# Maturing a Nanobody Against a Plasmid Stabilization Protein, One Mutant at a Time

The target is the plasmid stabilization protein from Polaribacter, possibly one domain of it.

Target sequence: MRIVWNQNALDSLDKNINHLKKNWSTDVLVNFLDIVDEKVELLKTYPEMGIICEFKPIFRQLVITKHITLFYEVETDEIYLHLFWLNFSDSLELQMLLS

Starting nanobody, numbered straight along the chain: QVQLQESGGGLVQPGGSLRLSCAASGSISSFYRMGWYRQPPGKQREWVATILREEDTLYADSVKGRFAISRDNAKNTVYLQMNDLKPEDTAVYYCNASFFRGGSWGQGTQVTVSS

Here is the predicted structure of the unmutated complex.
């Protein structure tokens, strides 16, 4: 299956990278990026490994770290990455970004 | 799958410079992360440098200030400029690209720093 990155996924990943750069060591940031690579690659084989998002069931949620969750959707031949979200942030904002 | 080919390795004296190149078989502007890793003799592969899509660069402490990663999207090539080389920089250097279109590794290029 093919991985497709939408603009919100790219922008939110950048936001999380900047947060990690400011508040954590380079090793933590590199490890985070390695985990993203690994889990996104796994989605090609196990597209339904994330749990269904209760407020918008077309999306699935995949924990990247205990603080960051990936929201994505599965199409016929494509996996569409939607958003990297910092857990426990404003839930109303989350719903607007996924609408 | 994008194919990556490293070049520019060789034998150099301590204090010298080399520029490694990593040519990609497709557009590199679609990769979120490209980087360099190295495997010293008898040791595990270690991270060296990363360039992100926003041109942010990250370096391992051991090379910071001496190495510079850059990219040329028109030539689909990533570079590693290595200055003030030391014997401990001796390793096989590997290029890696990840995200978009899957992850890829090159075959490696040998760098040897010896007097």
């Amino acid at each position: 299956m093919r991985i497709v990155w939408n603009q919100n996924a790219l922008d939110s990943l950048d936001k999380n990278i900047n947060h990690l750069k400011k508040n954590w060591s380079t090793d933590v940031l590199v490890n985070f990026l390695d985990i993203v690579d690994e889990k996104v690659e796994l989605l090609k084989t196990y597209p339904e490994m994330g749990i269904i998002c209760e407020f918008k069931p077309i999306f699935r949620q995949l924990v990247i770290t205990k603080h960051i969750t990936l929201f994505y959707e599965v199409e016929t031949d494509e996996i569409y990455l939607h958003l990297f979200w910092l857990n426990f942030s404003d839930s109303l904002e989350l719903q607007m970004l996924l609408s | 799958q994008v194919q990556l080919q490293e070049s520019g390795g060789g034998l150099v004296q301590p204090g010298g410079s080399l520029r490694l190149s990593c040519a990609a078989s497709g557009s590199i502007s679609s990769f979120y992360r490209m980087g360099w890793y190295r495997q010293p003799p008898g040791k595990q592969r270690e991270w060296v440098a990363t360039i992100l899509r926003e041109e942010d660069t990250l370096y391992a402490d051991s090379v910071k200030g001496r190495f510079a990663i850059s990219r040329d999207n028109a030539k689909n090539t990533v570079y590693l400029q290595m200055n003030d080389l030391k014997p401990e920089d001796t390793a096989v250097y590997y290029c890696n690209a990840s995200f978009f279109r899957g992850g890829s590794w090159g075959q490696g290029t040998q760098v040897t720093v010896s007097s």

Nothing here was measured in a laboratory: the structures are computed, and each effect was called from a structure prediction model's own scoring of the interface.

## 1. Histidine at 33, glutamine at 52, asparagine at 53, leucine at 99

The first mutant carried four substitutions. Histidine stood in place of Arg33 (CDR1), which had formed salt bridges with target Asp34 and Asp37 and a hydrogen bond to the backbone of Leu33. Glutamine replaced Leu52 (CDR2), which had packed on target Ile17. Asparagine replaced Arg53 (CDR2), paired with target Asp11 and Asp14. Leucine replaced Phe99 (CDR3), which had lain against target Trp5, Leu33, Val36 and Asp37.

Predicted affinity was much lower, and the starting design remained the running best. The model gave no reliable placement, so the new contacts are unknown. Weaker charge pairing at position 33 may have contributed, but the four effects cannot be separated.

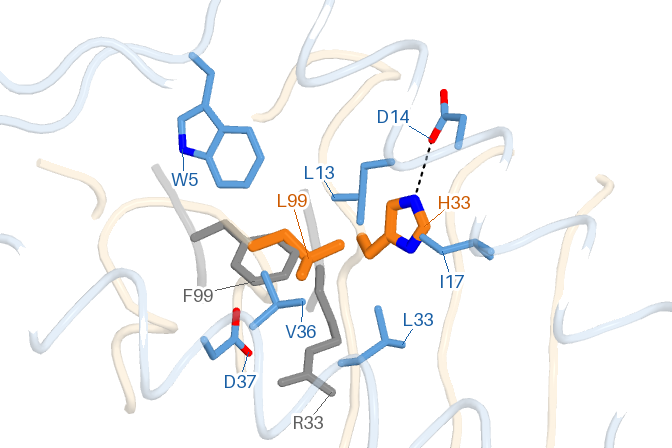
The old side chains (gray) and new ones (orange) for histidine at 33 and leucine at 99, near target Trp5, Leu33, Asp34 and Asp37 (blue). Throughout, dashed lines are the polar contacts of just the one model drawn; the description keeps to bonds found in a majority of the models.

## 2. Glutamate at 52, lysine at 98

Glutamate took the place of Leu52, the CDR2 residue packed on target Ile17. Lysine took the place of Ser98 in CDR3, which had hydrogen-bonded to target Asp37.

This mutant was predicted to bind far more weakly, so it was set aside. Its pose was too uncertain to read contacts from. A plausible inference is that a negative charge suited neither oily Ile17 nor the nearby acidic Asp14.

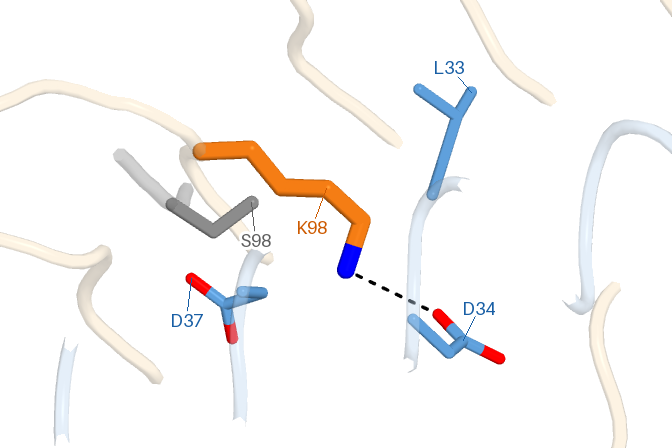
Lysine in place of Ser98, with target Leu33, Asp34 and Asp37.

## 3. Valine at 100

Here a single substitution put valine in place of Phe100, a CDR3 residue that had packed on target Trp5 and Leu10.

The predicted effect was close to nil, and the running best was kept. Val100 still packed on Trp5, and its backbone hydrogen-bonded to that residue. Nearby, binder Tyr32 exchanged its hydrogen bond to target Asp14 for one to Asp37. Valine is smaller than phenylalanine but still hydrophobic, which probably explains why Trp5 accepted it.

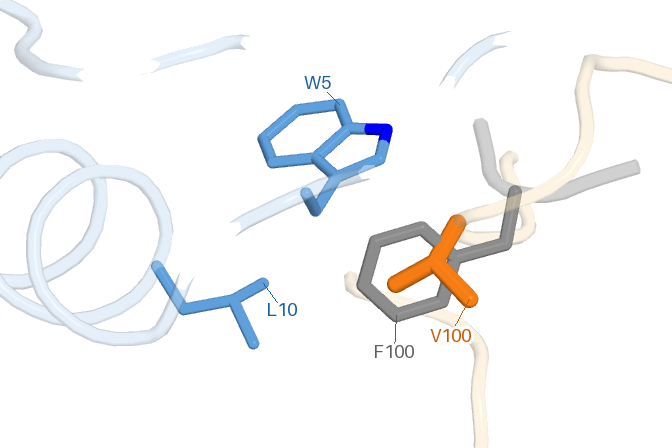
Valine in place of Phe100, beside target Trp5 and Leu10.

## 4. Histidine at 32, lysine at 33, glycine at 58, tyrosine at 100

Four substitutions came together. Histidine replaced Tyr32 (CDR1), which had packed on target Leu10, Leu13 and Ile17 and hydrogen-bonded to Asp14. Lysine replaced Arg33, with its salt bridges to Asp34 and Asp37. Glycine replaced Leu58 (CDR2), packed on target Leu29, and tyrosine replaced Phe100, packed on Trp5 and Leu10.

The combination was expected to hurt, and it was not carried forward. No trustworthy contacts were available. Glycine has no side chain to cover Leu29, which may be part of the cost, though lysine's retained positive charge evidently did not rescue the group.

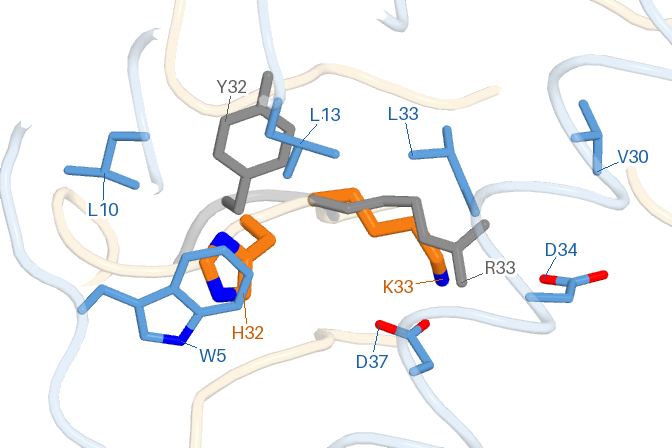
Histidine at 32 and lysine at 33, laid onto the earlier design's pose, with target Leu10, Leu13, Asp34 and Asp37.

## 5. Leucine at 33, arginine at 99

Leucine replaced Arg33, the partner of target Asp34 and Asp37. Arginine replaced Phe99, which had rested on Trp5, Leu33, Val36 and Asp37. The pair thus moved a positive charge from CDR1 to CDR3.

Predicted affinity fell sharply, leaving the running best unchanged. The model could not settle on a binding arrangement. Leucine cannot form salt bridges with the two aspartates, a likely but unproven contributor.

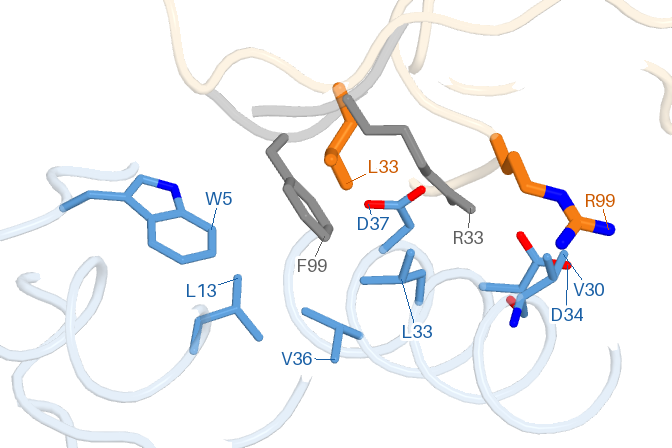
Leucine at 33 and arginine at 99, laid onto the earlier design's pose, near target Trp5, Asp34, Val36 and Asp37.

## 6. Histidine at 59, lysine at 98

Histidine took the place of Tyr59, a CDR2 residue with only slight contact with target Thr26. Lysine again took the place of Ser98, the hydrogen-bonding partner of target Asp37.

This mutant was predicted to bind about as well as the running best, which stayed in place. His59 still made only slight contact with Thr26, while Lys98 packed against Asp37 instead of hydrogen-bonding to it. Lysine's positive charge beside an aspartate may have offset the lost bond.

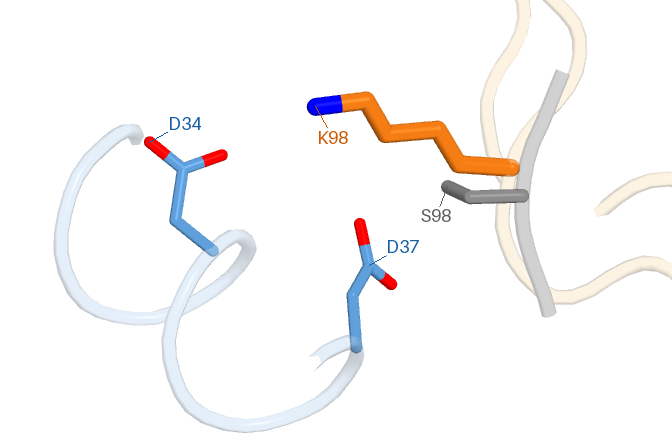
Lysine in place of Ser98, with target Asp34 and Asp37.

## 7. Alanine at 53, threonine at 56

Alanine replaced Arg53, removing the side chain that had paired with target Asp11 and Asp14. Threonine replaced Asp56, also in CDR2, which had formed a salt bridge with target Lys21.

No real change in affinity was predicted, and neither substitution was kept. The binding pose shifted: Ala53 had no lasting contact, Thr56 hydrogen-bonded to Lys21, and binder Glu54 gained a salt bridge with that lysine. That new charge pair may have helped to balance the losses.

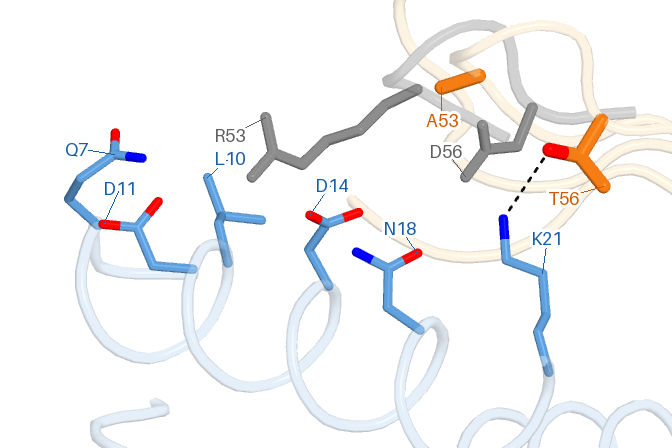
Alanine at 53 and threonine at 56, with target Asp11, Asp14 and Lys21.

## 8. Tyrosine at 52

Tyrosine was placed alone at position 52, where Leu52 had packed on target Ile17.

The predicted effect was neutral, so leucine stayed. Tyr52 kept the packing on Ile17, while neighboring Arg53 lost its salt bridge with target Asp11 and gained a hydrogen bond to Asn18. Tyrosine's aromatic ring is probably hydrophobic enough for this spot.

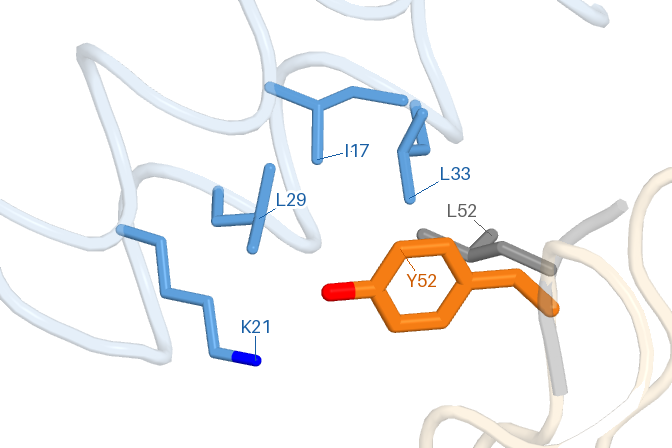
Tyrosine in place of Leu52, near target Ile17, Lys21, Leu29 and Leu33.

## 9. Tyrosine at 99

Tyrosine replaced Phe99, which had packed on target Trp5, Leu33, Val36 and Asp37. The exchange kept an aromatic ring and added a hydroxyl.

The mutant was predicted to be no better and no worse, and Phe99 remained. Tyr99 made only light contact with Trp5. Binder Tyr32 turned from target Asp14 to hydrogen-bond with Asp37, which may have made up for some of the lost packing.

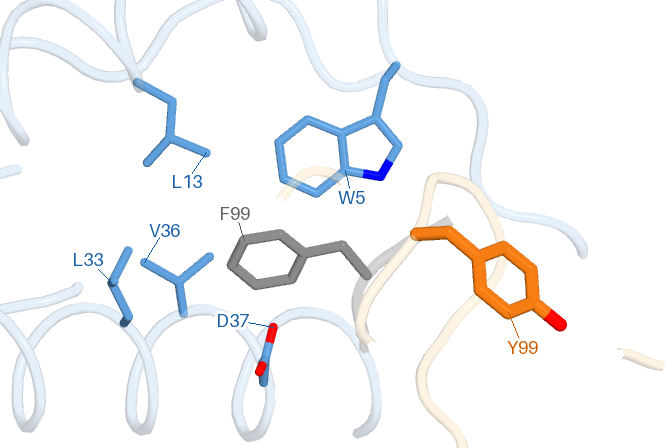
Tyrosine in place of Phe99, with target Trp5, Leu33, Val36 and Asp37.

## 10. Glutamine at 99

At the same position, glutamine replaced Phe99, exchanging an aromatic side chain for a polar, uncharged one. The old contacts were again those with target Trp5, Leu33, Val36 and Asp37.

This substitution was expected to help, and Gln99 entered the running best. Glutamine itself made only fleeting contact with Trp5 and Asp37, but binder Tyr32 now packed on Trp5, Leu33 and Val36. The likeliest reading is that Tyr32's aromatic ring took over the hydrophobic role.

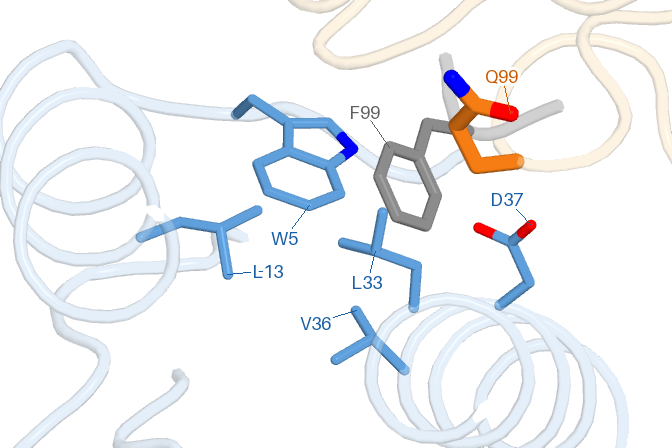
Glutamine in place of Phe99, with target Trp5, Leu33, Val36 and Asp37.

## 11. Tryptophan at 32, isoleucine at 33, histidine at 53, glutamine at 102

This mutant changed four positions in the Gln99 background. Tryptophan replaced Tyr32, which now packed on target Trp5, Leu13, Leu33 and Val36 and hydrogen-bonded to Asp37 and the backbone of Leu33. Isoleucine replaced Arg33, still paired with Asp34 and Asp37. Histidine replaced Arg53, paired with Asp11 and Asp14, and glutamine replaced Gly102 (CDR3), which lay near Glu41.

A large loss of affinity was predicted, and the running best stood. The predicted complex was too unsure for contacts to be assigned. Isoleucine's lack of charge opposite two aspartates may have mattered, but so may the other changes.

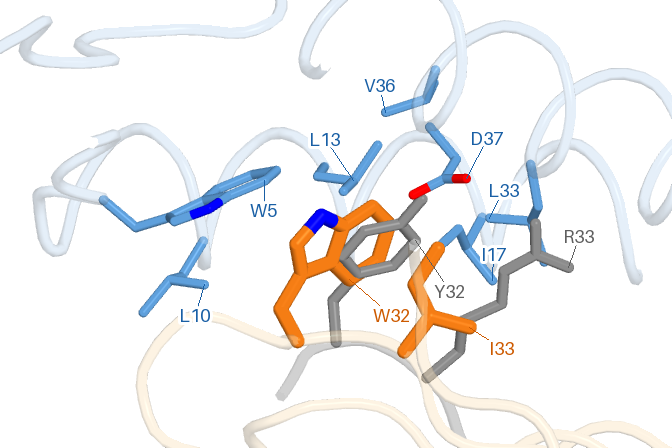
Tryptophan at 32 and isoleucine at 33, with target Trp5, Leu13, Leu33 and Asp37.

## 12. Threonine at 56

Threonine was tested alone in place of Asp56, which packed on target Lys21 and formed a salt bridge with it.

Predicted affinity was essentially unchanged, so Asp56 stayed. Thr56 still packed on Lys21 and hydrogen-bonded to it, which probably compensated for the missing charge pair.

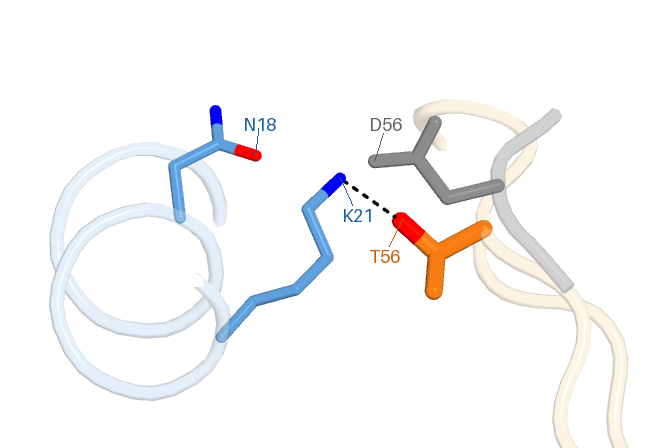
Threonine in place of Asp56, with target Asn18 and Lys21.

## 13. Alanine at 53, threonine at 56, glycine at 100, leucine at 101

Alanine replaced Arg53, the partner of target Asp11 and Asp14, and threonine replaced Asp56, the partner of Lys21. In CDR3, glycine replaced Phe100 and leucine replaced Arg101; in the Gln99 background, neither old residue had a stable contact with the target.

The predicted effect was positive, and all four substitutions were carried forward. Thr56 now hydrogen-bonded to target Asp14 through both side chain and backbone. Ala53 packed on Leu10, and Leu101 packed on Asp37 and Glu41 while its backbone bonded to that of Asp37. Arg101 had lacked a steady partner, so its charge was probably cheap to lose. The gain belongs to the group, not to any one member.

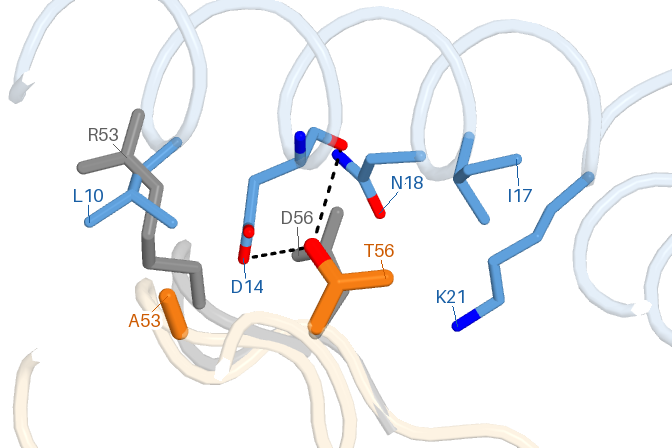
Alanine at 53 and threonine at 56, with the old binder laid onto the new pose, near target Leu10, Asp14, Asn18 and Lys21.

## 14. Glycine at 55

Glycine replaced Glu55, a CDR2 residue whose backbone hydrogen-bonded to target Asp14.

The mutant was predicted to bind about equally well, and Glu55 was retained. Gly55 preserved the backbone bond, although the one from Ala53 to Asp14 disappeared. Since the contact at 55 came from the backbone, losing the side chain probably mattered little.

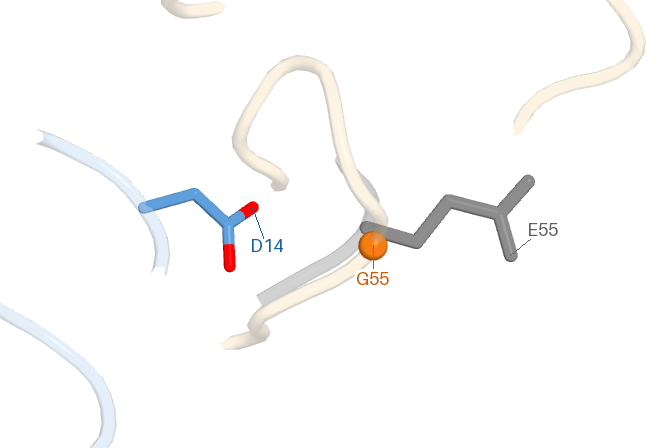
Glycine in place of Glu55, with target Asp14.

## 15. Glycine at 55, proline at 102

Glycine again replaced Glu55, this time with proline in place of Gly102. The glutamate's backbone had bonded to target Asp14; Gly102 had no stable contact.

This pair was predicted to bind more tightly, and both substitutions joined the running best. Gly55 kept its bond to Asp14, and Pro102 only grazed target Glu41. As glycine alone had been neutral, the gain seems to depend on proline. The contacts do not explain it; proline's stiffening of the loop is one possibility.

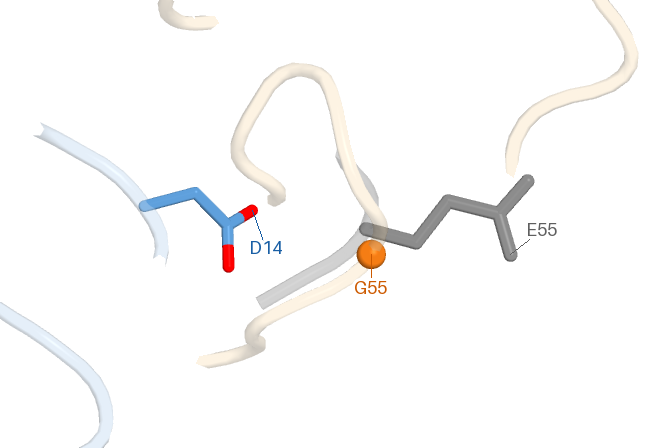
Glycine in place of Glu55, with target Asp14.

## 16. Asparagine at 52, isoleucine at 55, aspartate at 100, valine at 101

Asparagine replaced Leu52, now packed on target Asp14, Ile17 and Leu33. Isoleucine replaced Gly55, with its backbone bond to Asp14. Aspartate replaced Gly100, which lightly touched Asp37 and Val40, and valine replaced Leu101, which packed on Asp37, Glu38 and Glu41.

Predicted affinity dropped heavily, and none of the four was kept. Asn52 and Ile55 made only loose contacts, while Asp100 and Val101 held none reliably. Polar asparagine is probably a poor match for Ile17 and Leu33, though it cannot be blamed alone.

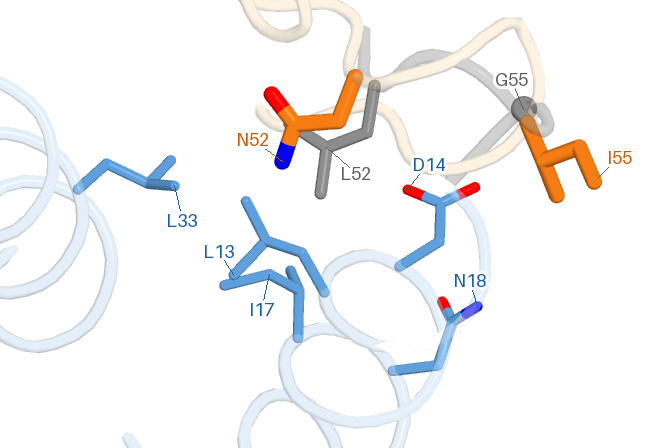
Asparagine at 52 and isoleucine at 55, with target Asp14, Ile17, Asn18 and Leu33.

## 17. Phenylalanine at 58, histidine at 59, histidine at 98, alanine at 100

Phenylalanine replaced Leu58, packed on target Ile17 and Leu29. Histidine replaced both Tyr59, close to Thr26, and Ser98, hydrogen-bonded to Asp37. Alanine replaced Gly100, near Asp37 and Val40.

The combination was expected to hurt, and the running best was unchanged. Phe58 packed on Ile17, Leu29 and also Leu33, yet His98 only packed on Asp37, and Leu101 lost its backbone bond there. That lost bond may have outweighed the added packing.

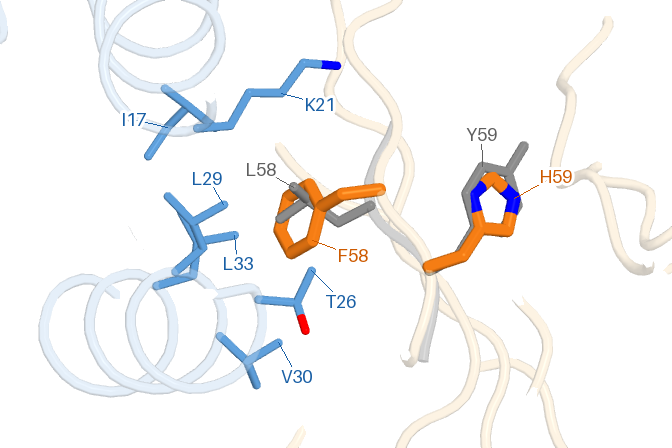
Phenylalanine at 58 and histidine at 59, with target Ile17, Thr26, Leu29 and Leu33.

## The overall best

The best design was the mutant from trial 15, with a predicted affinity much higher than the starting design's.

Final sequence: QVQLQESGGGLVQPGGSLRLSCAASGSISSFYRMGWYRQPPGKQREWVATILAEGTTLYADSVKGRFAISRDNAKNTVYLQMNDLKPEDTAVYYCNASQGLPGSWGQGTQVTVSS

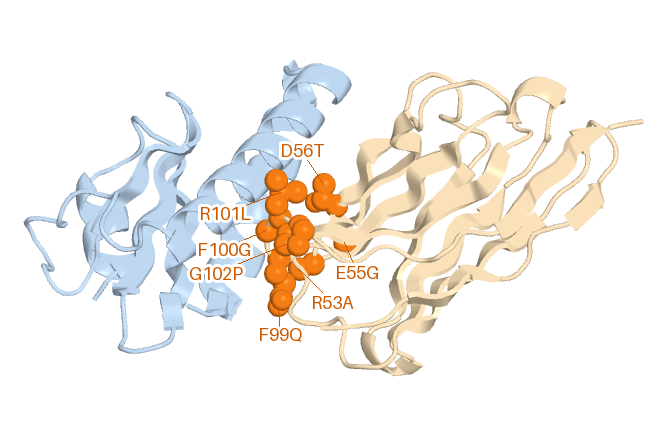
The whole final complex, with the target pale blue, the binder pale orange and the side chains that differ from the start as orange spheres.

## What this target wants from a binder

The predictions favor a binder that sets a hydrophobic and aromatic surface against the target's helices and Trp5, with positive charge reserved for Asp34 and Asp37. Arg33 fills that charged role; every mutant that changed it fared worse, though always alongside other substitutions. Tyr32 combines packing with hydrogen bonds, and its replacements also appeared only in losing groups.

Position 52 favors a hydrophobic side chain facing Ile17: leucine served well and tyrosine was neutral, whereas glutamine, glutamate and asparagine all appeared in heavily weakened combinations. Leu58 is best kept, with less certainty, since glycine and phenylalanine were tried only in groups.

Position 99 gives the clearest single lesson: glutamine was favored over phenylalanine, while tyrosine brought no gain. At 98, serine is a sound choice and lysine can be tolerated.

In CDR2, small residues at 53 and 55 and threonine at 56 fit well around Asp14, and the original charges at these positions seem dispensable. In CDR3, glycine at 100 and leucine at 101 arrived within a favorable group, and proline at 102 appeared to help beside Gly55. What to avoid, on this evidence, is removing the charge at 33 or placing polar side chains at 52.